# Reshaping an antibody interface against YhcF

The starting design was an antibody Fv set against a largely helical face of YhcF, a GntR-family transcriptional regulator from Ignavigranum ruoffiae. Every structure and outcome here was computed, and none comes from a binding experiment.

Target sequence: MKFDAQIPIYQQLIHQFKLAFVRGAYQPGASLPSRREIAQQLKINPNTVQKAFKEMEEQALIVTQANVPSQLTTDPERLAQLREEMVGQAVSQFVKEIRAMHISRQEAIEYLNKAEWSESVDDQD

Starting design: VH: EVQLVESGGGLVQPGGSLRLSCAASGFFVLSRVIHWVRQAPGKGLEWVAGIYAYKGYTYYADSVKGRFTISADTSKNTAYLQMNSLRAEDTAVYYCARKNYANKGIKIYWGQGTLVTVSS VL: DIQMTQSPSSLSASVGDRVTITCRASQDIRDRLAWYQQKPGKAPKLLISWADRLSSGVPSRFSGSGSGTDFTLTISSLQPEDFATYYCQQWQEIPYTFGQGTKVEIK

Structure prediction before any mutation:
């Protein structure tokens, strides 16, 4: 995983977990890797991982109990909202770029209808 | 400007059927969990059913399981509650609702309610 | 299903009184507890979520406490607009069940 120096590492980590949750890399209630494992694998400060986990817990995305690995929420409403938020972020970025080219909403929809859906999404760094 | 609008309530005889609609605007019904909650006259609130259409999950209270069916039509952005084998105790105002997580907890979007009366 | 039991079912109080309503869950729901206010002819209004977090625009005279199975809603100084029916609801797991309600009436 590559980190953008312009964005706090803990925010980038949260974003990657959110993507993993939306794409189903974790089943509801599944255990996440330990904070220590993540810090070692990514070669980052353990406190940064702890901050990311604390924020995800405050957002009700994960549940943490003493002496148990943190787990993805089982709440279908929270997961539904996460998915909607993540899709909304992608759409918002698309609209921002399209409007900068002075392309109308109707033309943008036509481009989306013609787009080849089989292309993989570029990995972000 | 999330809005939910119920319709389809009315008078029906015991054993009859009725279908309620919950038309949504400001969000996609496919993408969220839609709930039905009812309140009998002079009684408290009772959660009835829920649907998360994207995953195909449906949920029912024991009091209605086997008699009610929740569904969604994503092309009309509408959730439905099909109520069969109606009983007098199903008489209530029926609300549809959607929950949202916010910085200070949760927010609930309620419809205005639709009255169902089950009477001979 | 998780059963929610409120106490009392009704109470009479005067403006300025401190009012306390309790809610008990049949099993551990941690802090997944909400309190609603409902006035006749209107949809319920969310007052408190996460057992103790006030919703935006809710007066500070309302407070919630508790975790696990026992929860309390307190109105520190009852106002004329607070005469209503109050419900607790668990959202630990579907089905999201409600308590029976507590009607707060003018003495």

Antibody residues carry H: or L: and are numbered sequentially along each chain; unprefixed residues belong to the target.

The heavy chain made most of the contacts. H:Val33, H:His35, H:Lys99 and H:Tyr101 surrounded Glu77, while H:Arg32 engaged Gln81 and Glu84. H:Tyr52 and H:Tyr54 rested on Ala80 and Arg83, and the light chain reached Ala60, Val63 and Asp75. Each trial was compared with the parent, the best design up to that point.

## Trial 1: H:V33F and H:N103R

Together, H:V33F and H:N103R were predicted to stabilize the complex. In CDR-H1, phenylalanine kept valine's packing on Pro76 and Glu77 and extended it to Ala80. In CDR-H3, arginine formed a salt bridge with Glu55, where asparagine had made no lasting contact. Either gain may have helped offset the loss of H:Lys99's salt bridge to Asp75. Both substitutions were carried forward.

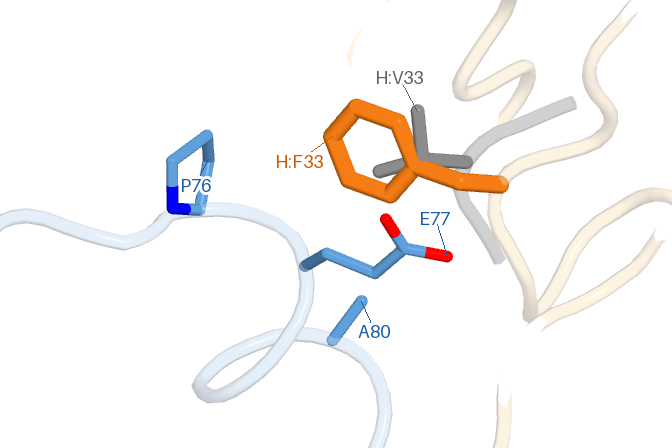
H:V33F beside Pro76, Glu77 and Ala80, with the old side chain in gray, the new one in orange and target residues in blue. Each close-up shows one of several predicted models, with close polar atoms joined by dashes; the discussion ignores those that don't recur across predictions.

## Trial 2: H:F27P, H:F33S and L:Y96G

Predicted binding fell sharply with H:F27P, H:F33S and L:Y96G, and the variant could not be placed reliably on the target. Serine is too small to replace the ring at H:33, and glycine cannot make L:Tyr96's hydrogen bond to Glu77. Proline may also have distorted CDR-H1. The parent stayed.

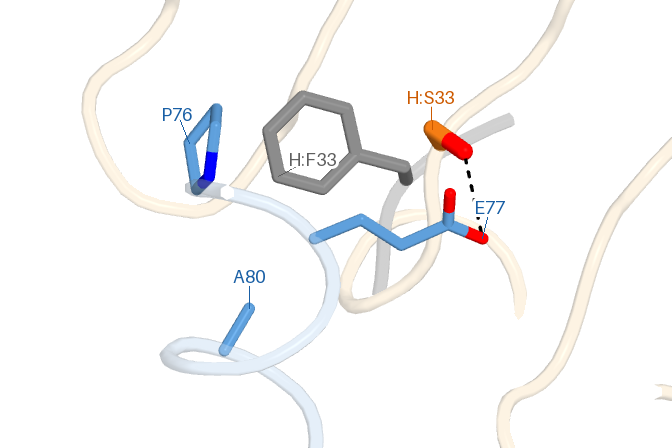
H:F33S with Pro76, Glu77 and Ala80.

## Trial 3: H:R32H, H:N100Q and L:R30K

The combination of H:R32H, H:N100Q and L:R30K reduced predicted binding and was dropped. Histidine still lay against Glu84 but lost arginine's salt bridge there and its hydrogen bond to Gln81. Being shorter and mostly uncharged, it was the likeliest cause. H:Gln100 only grazed Gln81, as asparagine had, and L:Lys30 preserved the packing on Val63.

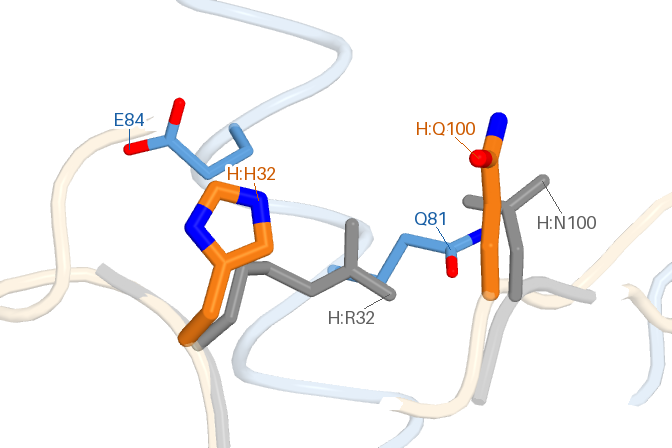
H:R32H and H:N100Q with Gln81 and Glu84.

## Trial 4: H:F27L and H:R32W

H:F27L and H:R32W were predicted to destabilize the complex severely, leaving no dependable binding arrangement. Tryptophan brought bulk without the charge that had paired H:Arg32 with Glu84. H:Phe27 had only brushed that glutamate, though it may have supported the loop's shape. Neither substitution was kept.

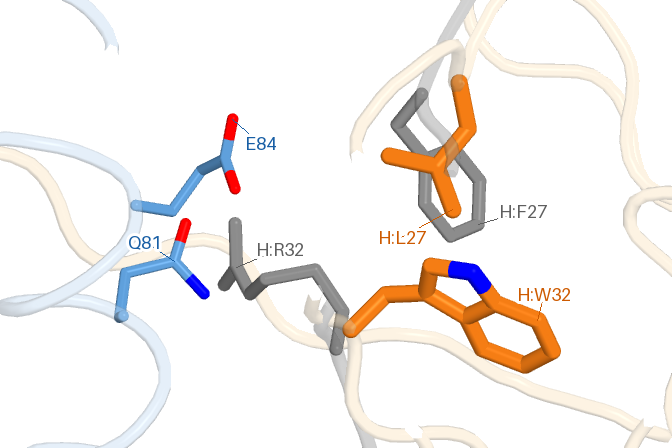
H:R32W and H:F27L with Gln81 and Glu84.

## Trial 5: H:K104G and L:R32Y

With H:K104G and L:R32Y, predicted binding improved, giving a new parent. Neither original residue had held a stable contact with the target, and the glycine made none either. The tyrosine in CDR-L1 lightly touched Thr73 and Asp75, while L:Tyr96 gained packing on Glu77. These small changes do not clearly explain the improvement.

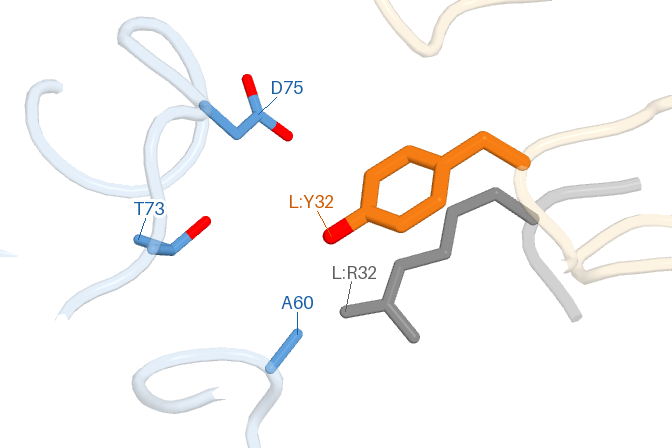
L:R32Y with Ala60, Thr73 and Asp75.

## Trial 6: H:F28L, H:G105T and L:Q92K

H:F28L, H:G105T and L:Q92K were predicted to stabilize the complex, and all were retained. Leucine skimmed Glu84 just as phenylalanine had, and the other two positions stayed clear of the target. The gains appeared elsewhere: H:Arg103 packed on Glu58, H:Gly104 formed a hydrogen bond with Glu58 from backbone to backbone, and L:Arg30 settled against Val63. Replacing the flexible H:Gly105 may have steadied CDR-H3, but that substitution was never tried alone.

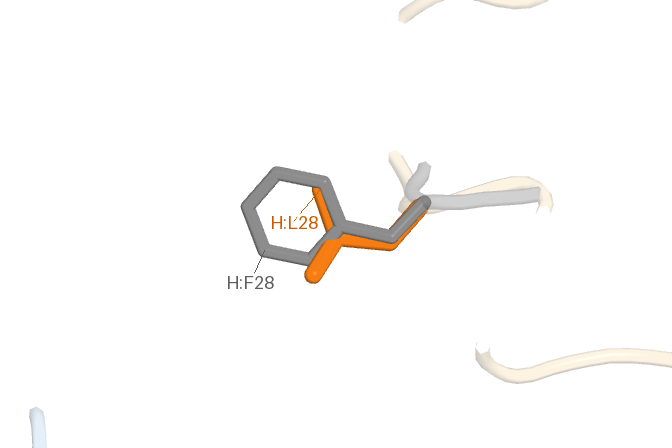
H:F28L, with no target residue near enough to show.

## Trial 7: H:S31R and H:N100Q

Introducing H:S31R and H:N100Q greatly reduced predicted binding, so the parent stood. Arginine added a salt bridge to Glu84, where serine had only packed, and glutamine turned a glancing contact with Gln81 into a hydrogen bond. L:Tyr96 lost its packing on Glu77, but the contacts hardly account for so large a drop.

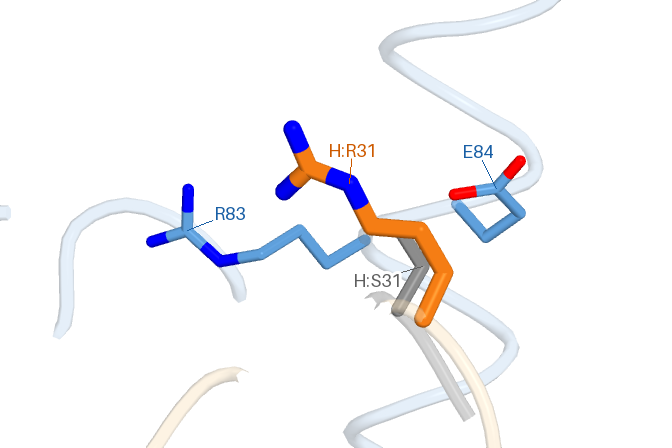
H:S31R with Arg83 and Glu84.

## Trial 8: H:F27L and H:F33R

A large loss in predicted binding followed H:F27L and H:F33R, and both were discarded. Leucine gave up a faint contact with Glu84. Arginine formed salt bridges with Glu77 and Glu84 and still packed on Ala80, but it left Pro76. Meanwhile H:Arg32 lost its hydrogen bond to Gln81 and its packing on Gln81 and Glu84, suggesting that the new arginine competed with its neighbor.

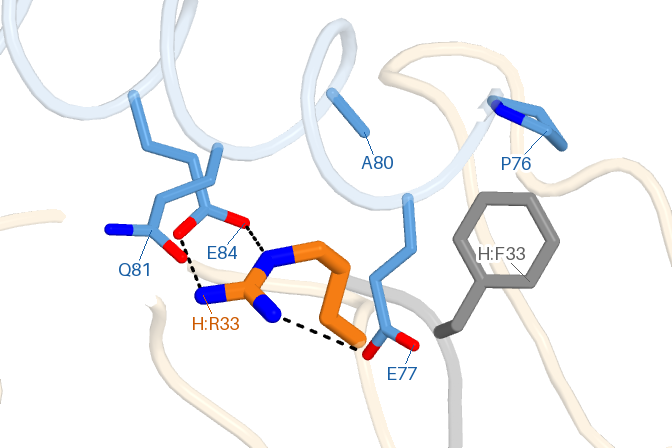
H:F33R with Pro76, Glu77, Ala80, Gln81 and Glu84.

## Trial 9: H:F27H, H:Y52K and H:A102S

H:F27H, H:Y52K and H:A102S were predicted to be strongly destabilizing, and no convincing complex emerged. In CDR-H2, lysine replaced a ring that had covered Ala80, whose methyl group offers a charge nothing to pair with. That was a plausible cause, although the other two positions, with little or no target contact, could have affected loop shape. The parent was unchanged.

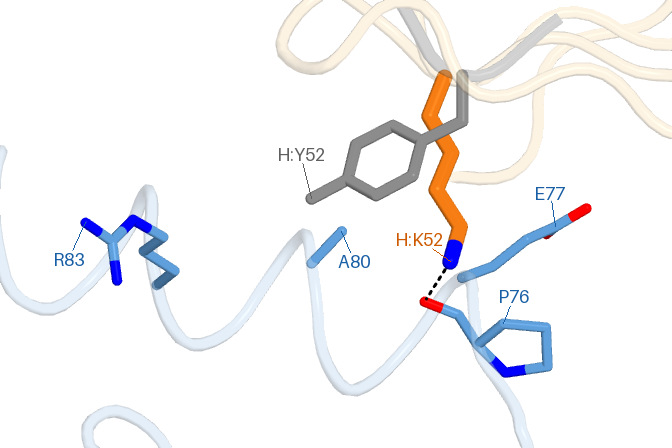
H:Y52K with Pro76, Glu77, Ala80 and Arg83.

## Trial 10: H:L28M, H:F33R and H:Y52V

Predicted binding was far weaker with H:L28M, H:F33R and H:Y52V, and the variant was set aside. Its position on the target was too uncertain to assign contacts. Both aromatic rings that had met Ala80 were gone, which probably mattered more than the change at the peripheral H:28.

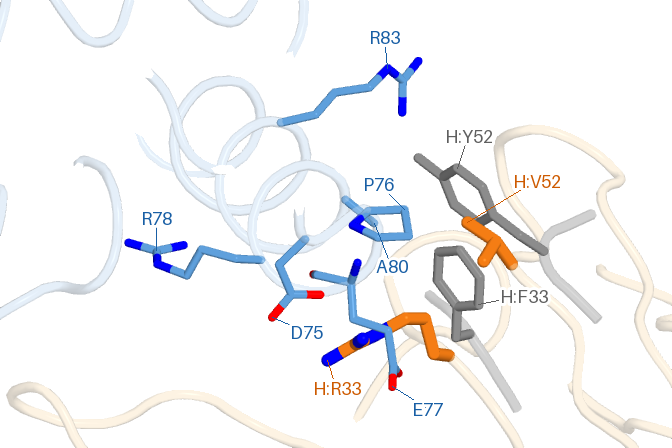
H:F33R and H:Y52V, overlaid on the parent's pose, with Asp75, Pro76, Glu77, Arg78, Ala80 and Arg83.

## Trial 11: H:F33I and L:Y32R

Pairing H:F33I with L:Y32R reduced predicted binding, and neither was adopted. Like the original valine, isoleucine covered Pro76 and Glu77 but fell short of Ala80, suggesting that a greasy side chain here also needs reach. The restored L:Arg32 lost tyrosine's light contacts with Thr73 and Asp75. H:Lys99's salt bridge to Glu77 also disappeared.

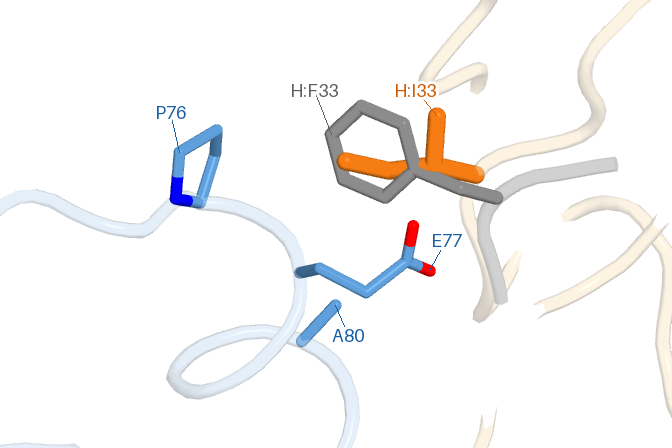
H:F33I with Pro76, Glu77 and Ala80.

## Trial 12: H:F33I and H:K99P

H:F33I and H:K99P were predicted to destabilize the complex greatly, and the parent remained. Isoleucine again missed Ala80. Proline packed on Glu77 but could not replace lysine's salt bridge. The antibody shifted, and H:Arg103, H:Gly104 and L:Arg53 all lost their interactions with Glu58, perhaps because proline constrained the base of CDR-H3.

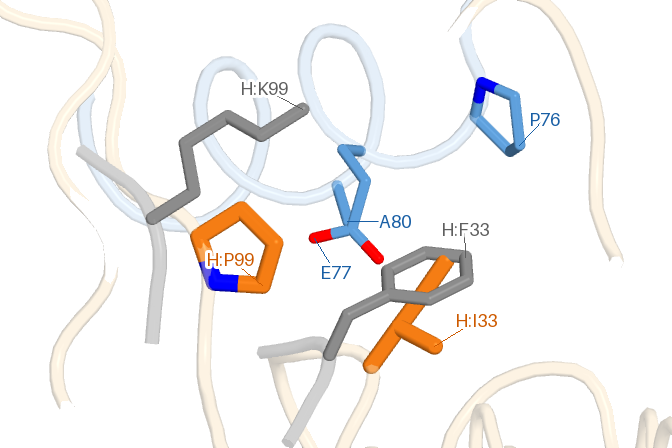
H:F33I and H:K99P with Pro76, Glu77 and Ala80.

## Trial 13: H:F33I, H:Y101F and L:R53K

With H:F33I, H:Y101F and L:R53K, predicted binding dropped steeply, and none was carried forward. H:Phe101 preserved the packing on Glu77, Arg78 and Gln81 but lacked the hydroxyl for a hydrogen bond to Asp75. L:Lys53 lost arginine's salt bridge to Glu58, and isoleucine left the Ala80 contact unmade. H:Lys99's salt bridge and H:Gly104's backbone bond also broke. New bonds from H:Arg103 to Glu58 and L:Tyr96 to Asp75 apparently could not compensate.

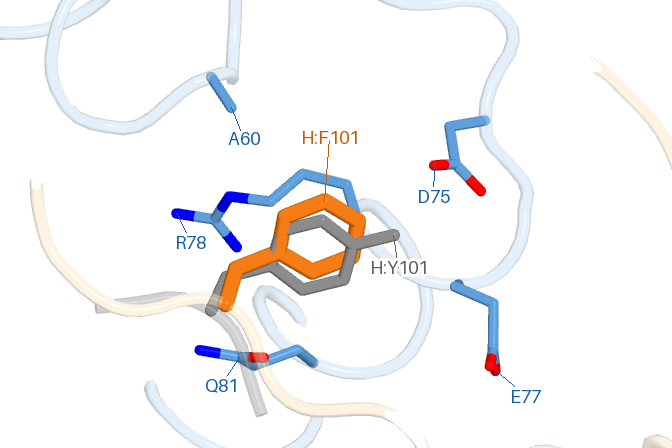
H:Y101F with Ala60, Asp75, Glu77, Arg78 and Gln81.

## Trial 14: H:S31H and H:R32G

H:S31H and H:R32G reduced predicted binding and were not kept. Glycine erased arginine's contacts with Gln81 and Glu84, while histidine only brushed Ala80, Arg83 and Glu84 in place of serine's packing. H:Arg98 picked up a salt bridge with Glu84, which may have softened the loss.

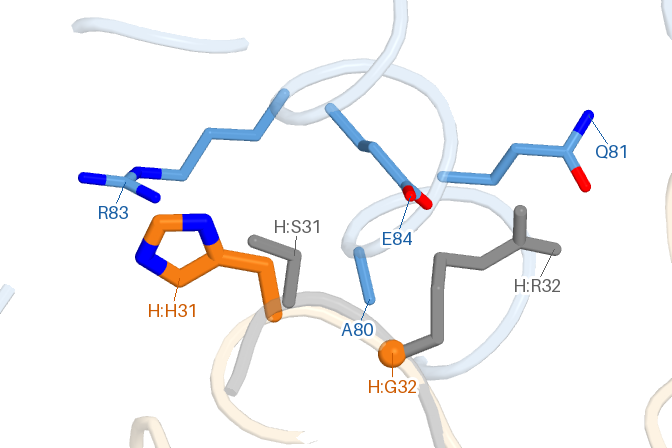
H:S31H and H:R32G with Ala80, Gln81, Arg83 and Glu84.

## Trial 15: H:R32Y and H:R103N

The pair H:R32Y and H:R103N was predicted to destabilize the complex, leaving the parent in place. Tyrosine packed on Gln81 and Glu84 without arginine's hydrogen bond or salt bridge. Asparagine reached neither Glu55 nor Glu58, and H:Gly104 and L:Arg53 also let go of Glu58. Weaker charge pairing at both ends of the interface was the likely reason.

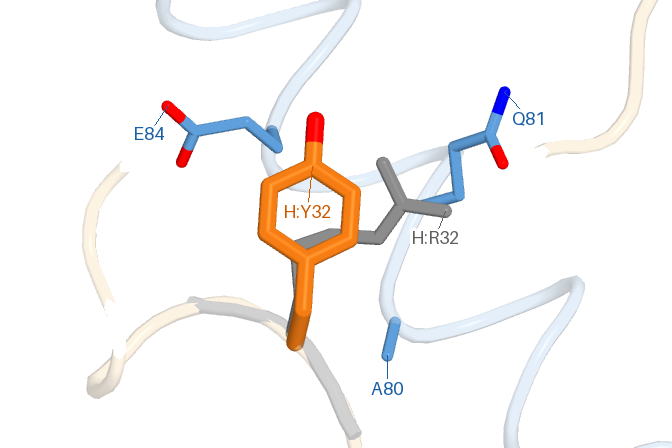
H:R32Y with Ala80, Gln81 and Glu84.

## What this target wants from a binder

The best design came from trial 6, with a confidently modelled interface and predicted binding far better than at the start. It carried H:F28L, H:V33F, H:N103R, H:K104G, H:G105T, L:R32Y and L:Q92K.

Final design: VH: EVQLVESGGGLVQPGGSLRLSCAASGFLVLSRFIHWVRQAPGKGLEWVAGIYAYKGYTYYADSVKGRFTISADTSKNTAYLQMNSLRAEDTAVYYCARKNYARGTIKIYWGQGTLVTVSS VL: DIQMTQSPSSLSASVGDRVTITCRASQDIRDYLAWYQQKPGKAPKLLISWADRLSSGVPSRFSGSGSGTDFTLTISSLQPEDFATYYCQQWKEIPYTFGQGTKVEIK

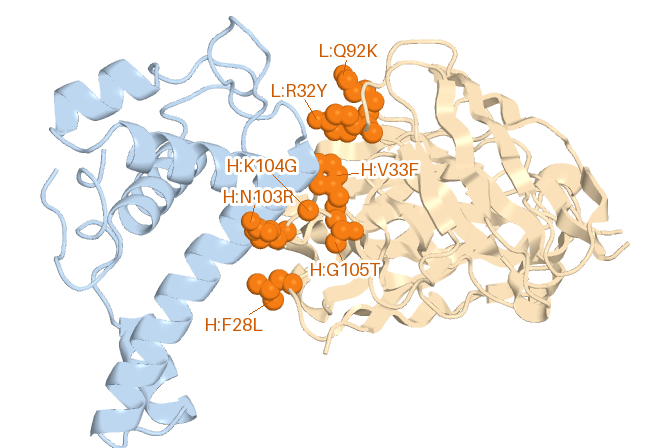
The whole final complex, with the target in pale blue, the binder in pale orange and side chains that differ from the start as orange spheres.

Because substitutions came in groups, each position's role remains an inference. The predictions favor well-placed positive charges facing the target's glutamates: H:Arg32 at Glu84, H:Lys99 at Glu77, H:Arg103 at Glu55 and L:Arg53 at Glu58. They also favor aromatic cover, with H:Phe33 spanning Pro76, Glu77 and Ala80, and H:Tyr52 beside it. Tyrosines at H:101 and L:96 combined packing with hydrogen bonds to Asp75 and Glu77, respectively, while H:Gly104 held Glu58 through its backbone.

The predictions argue against smaller or charged residues at H:33 and H:52, proline at H:99, and replacing H:Arg32. Every variant that altered H:Phe27 or H:Asn100 also fared worse, despite their faint contacts. Extra positive charge was no general remedy: variants with arginine at H:31 or H:33 gained salt bridges yet lost predicted binding.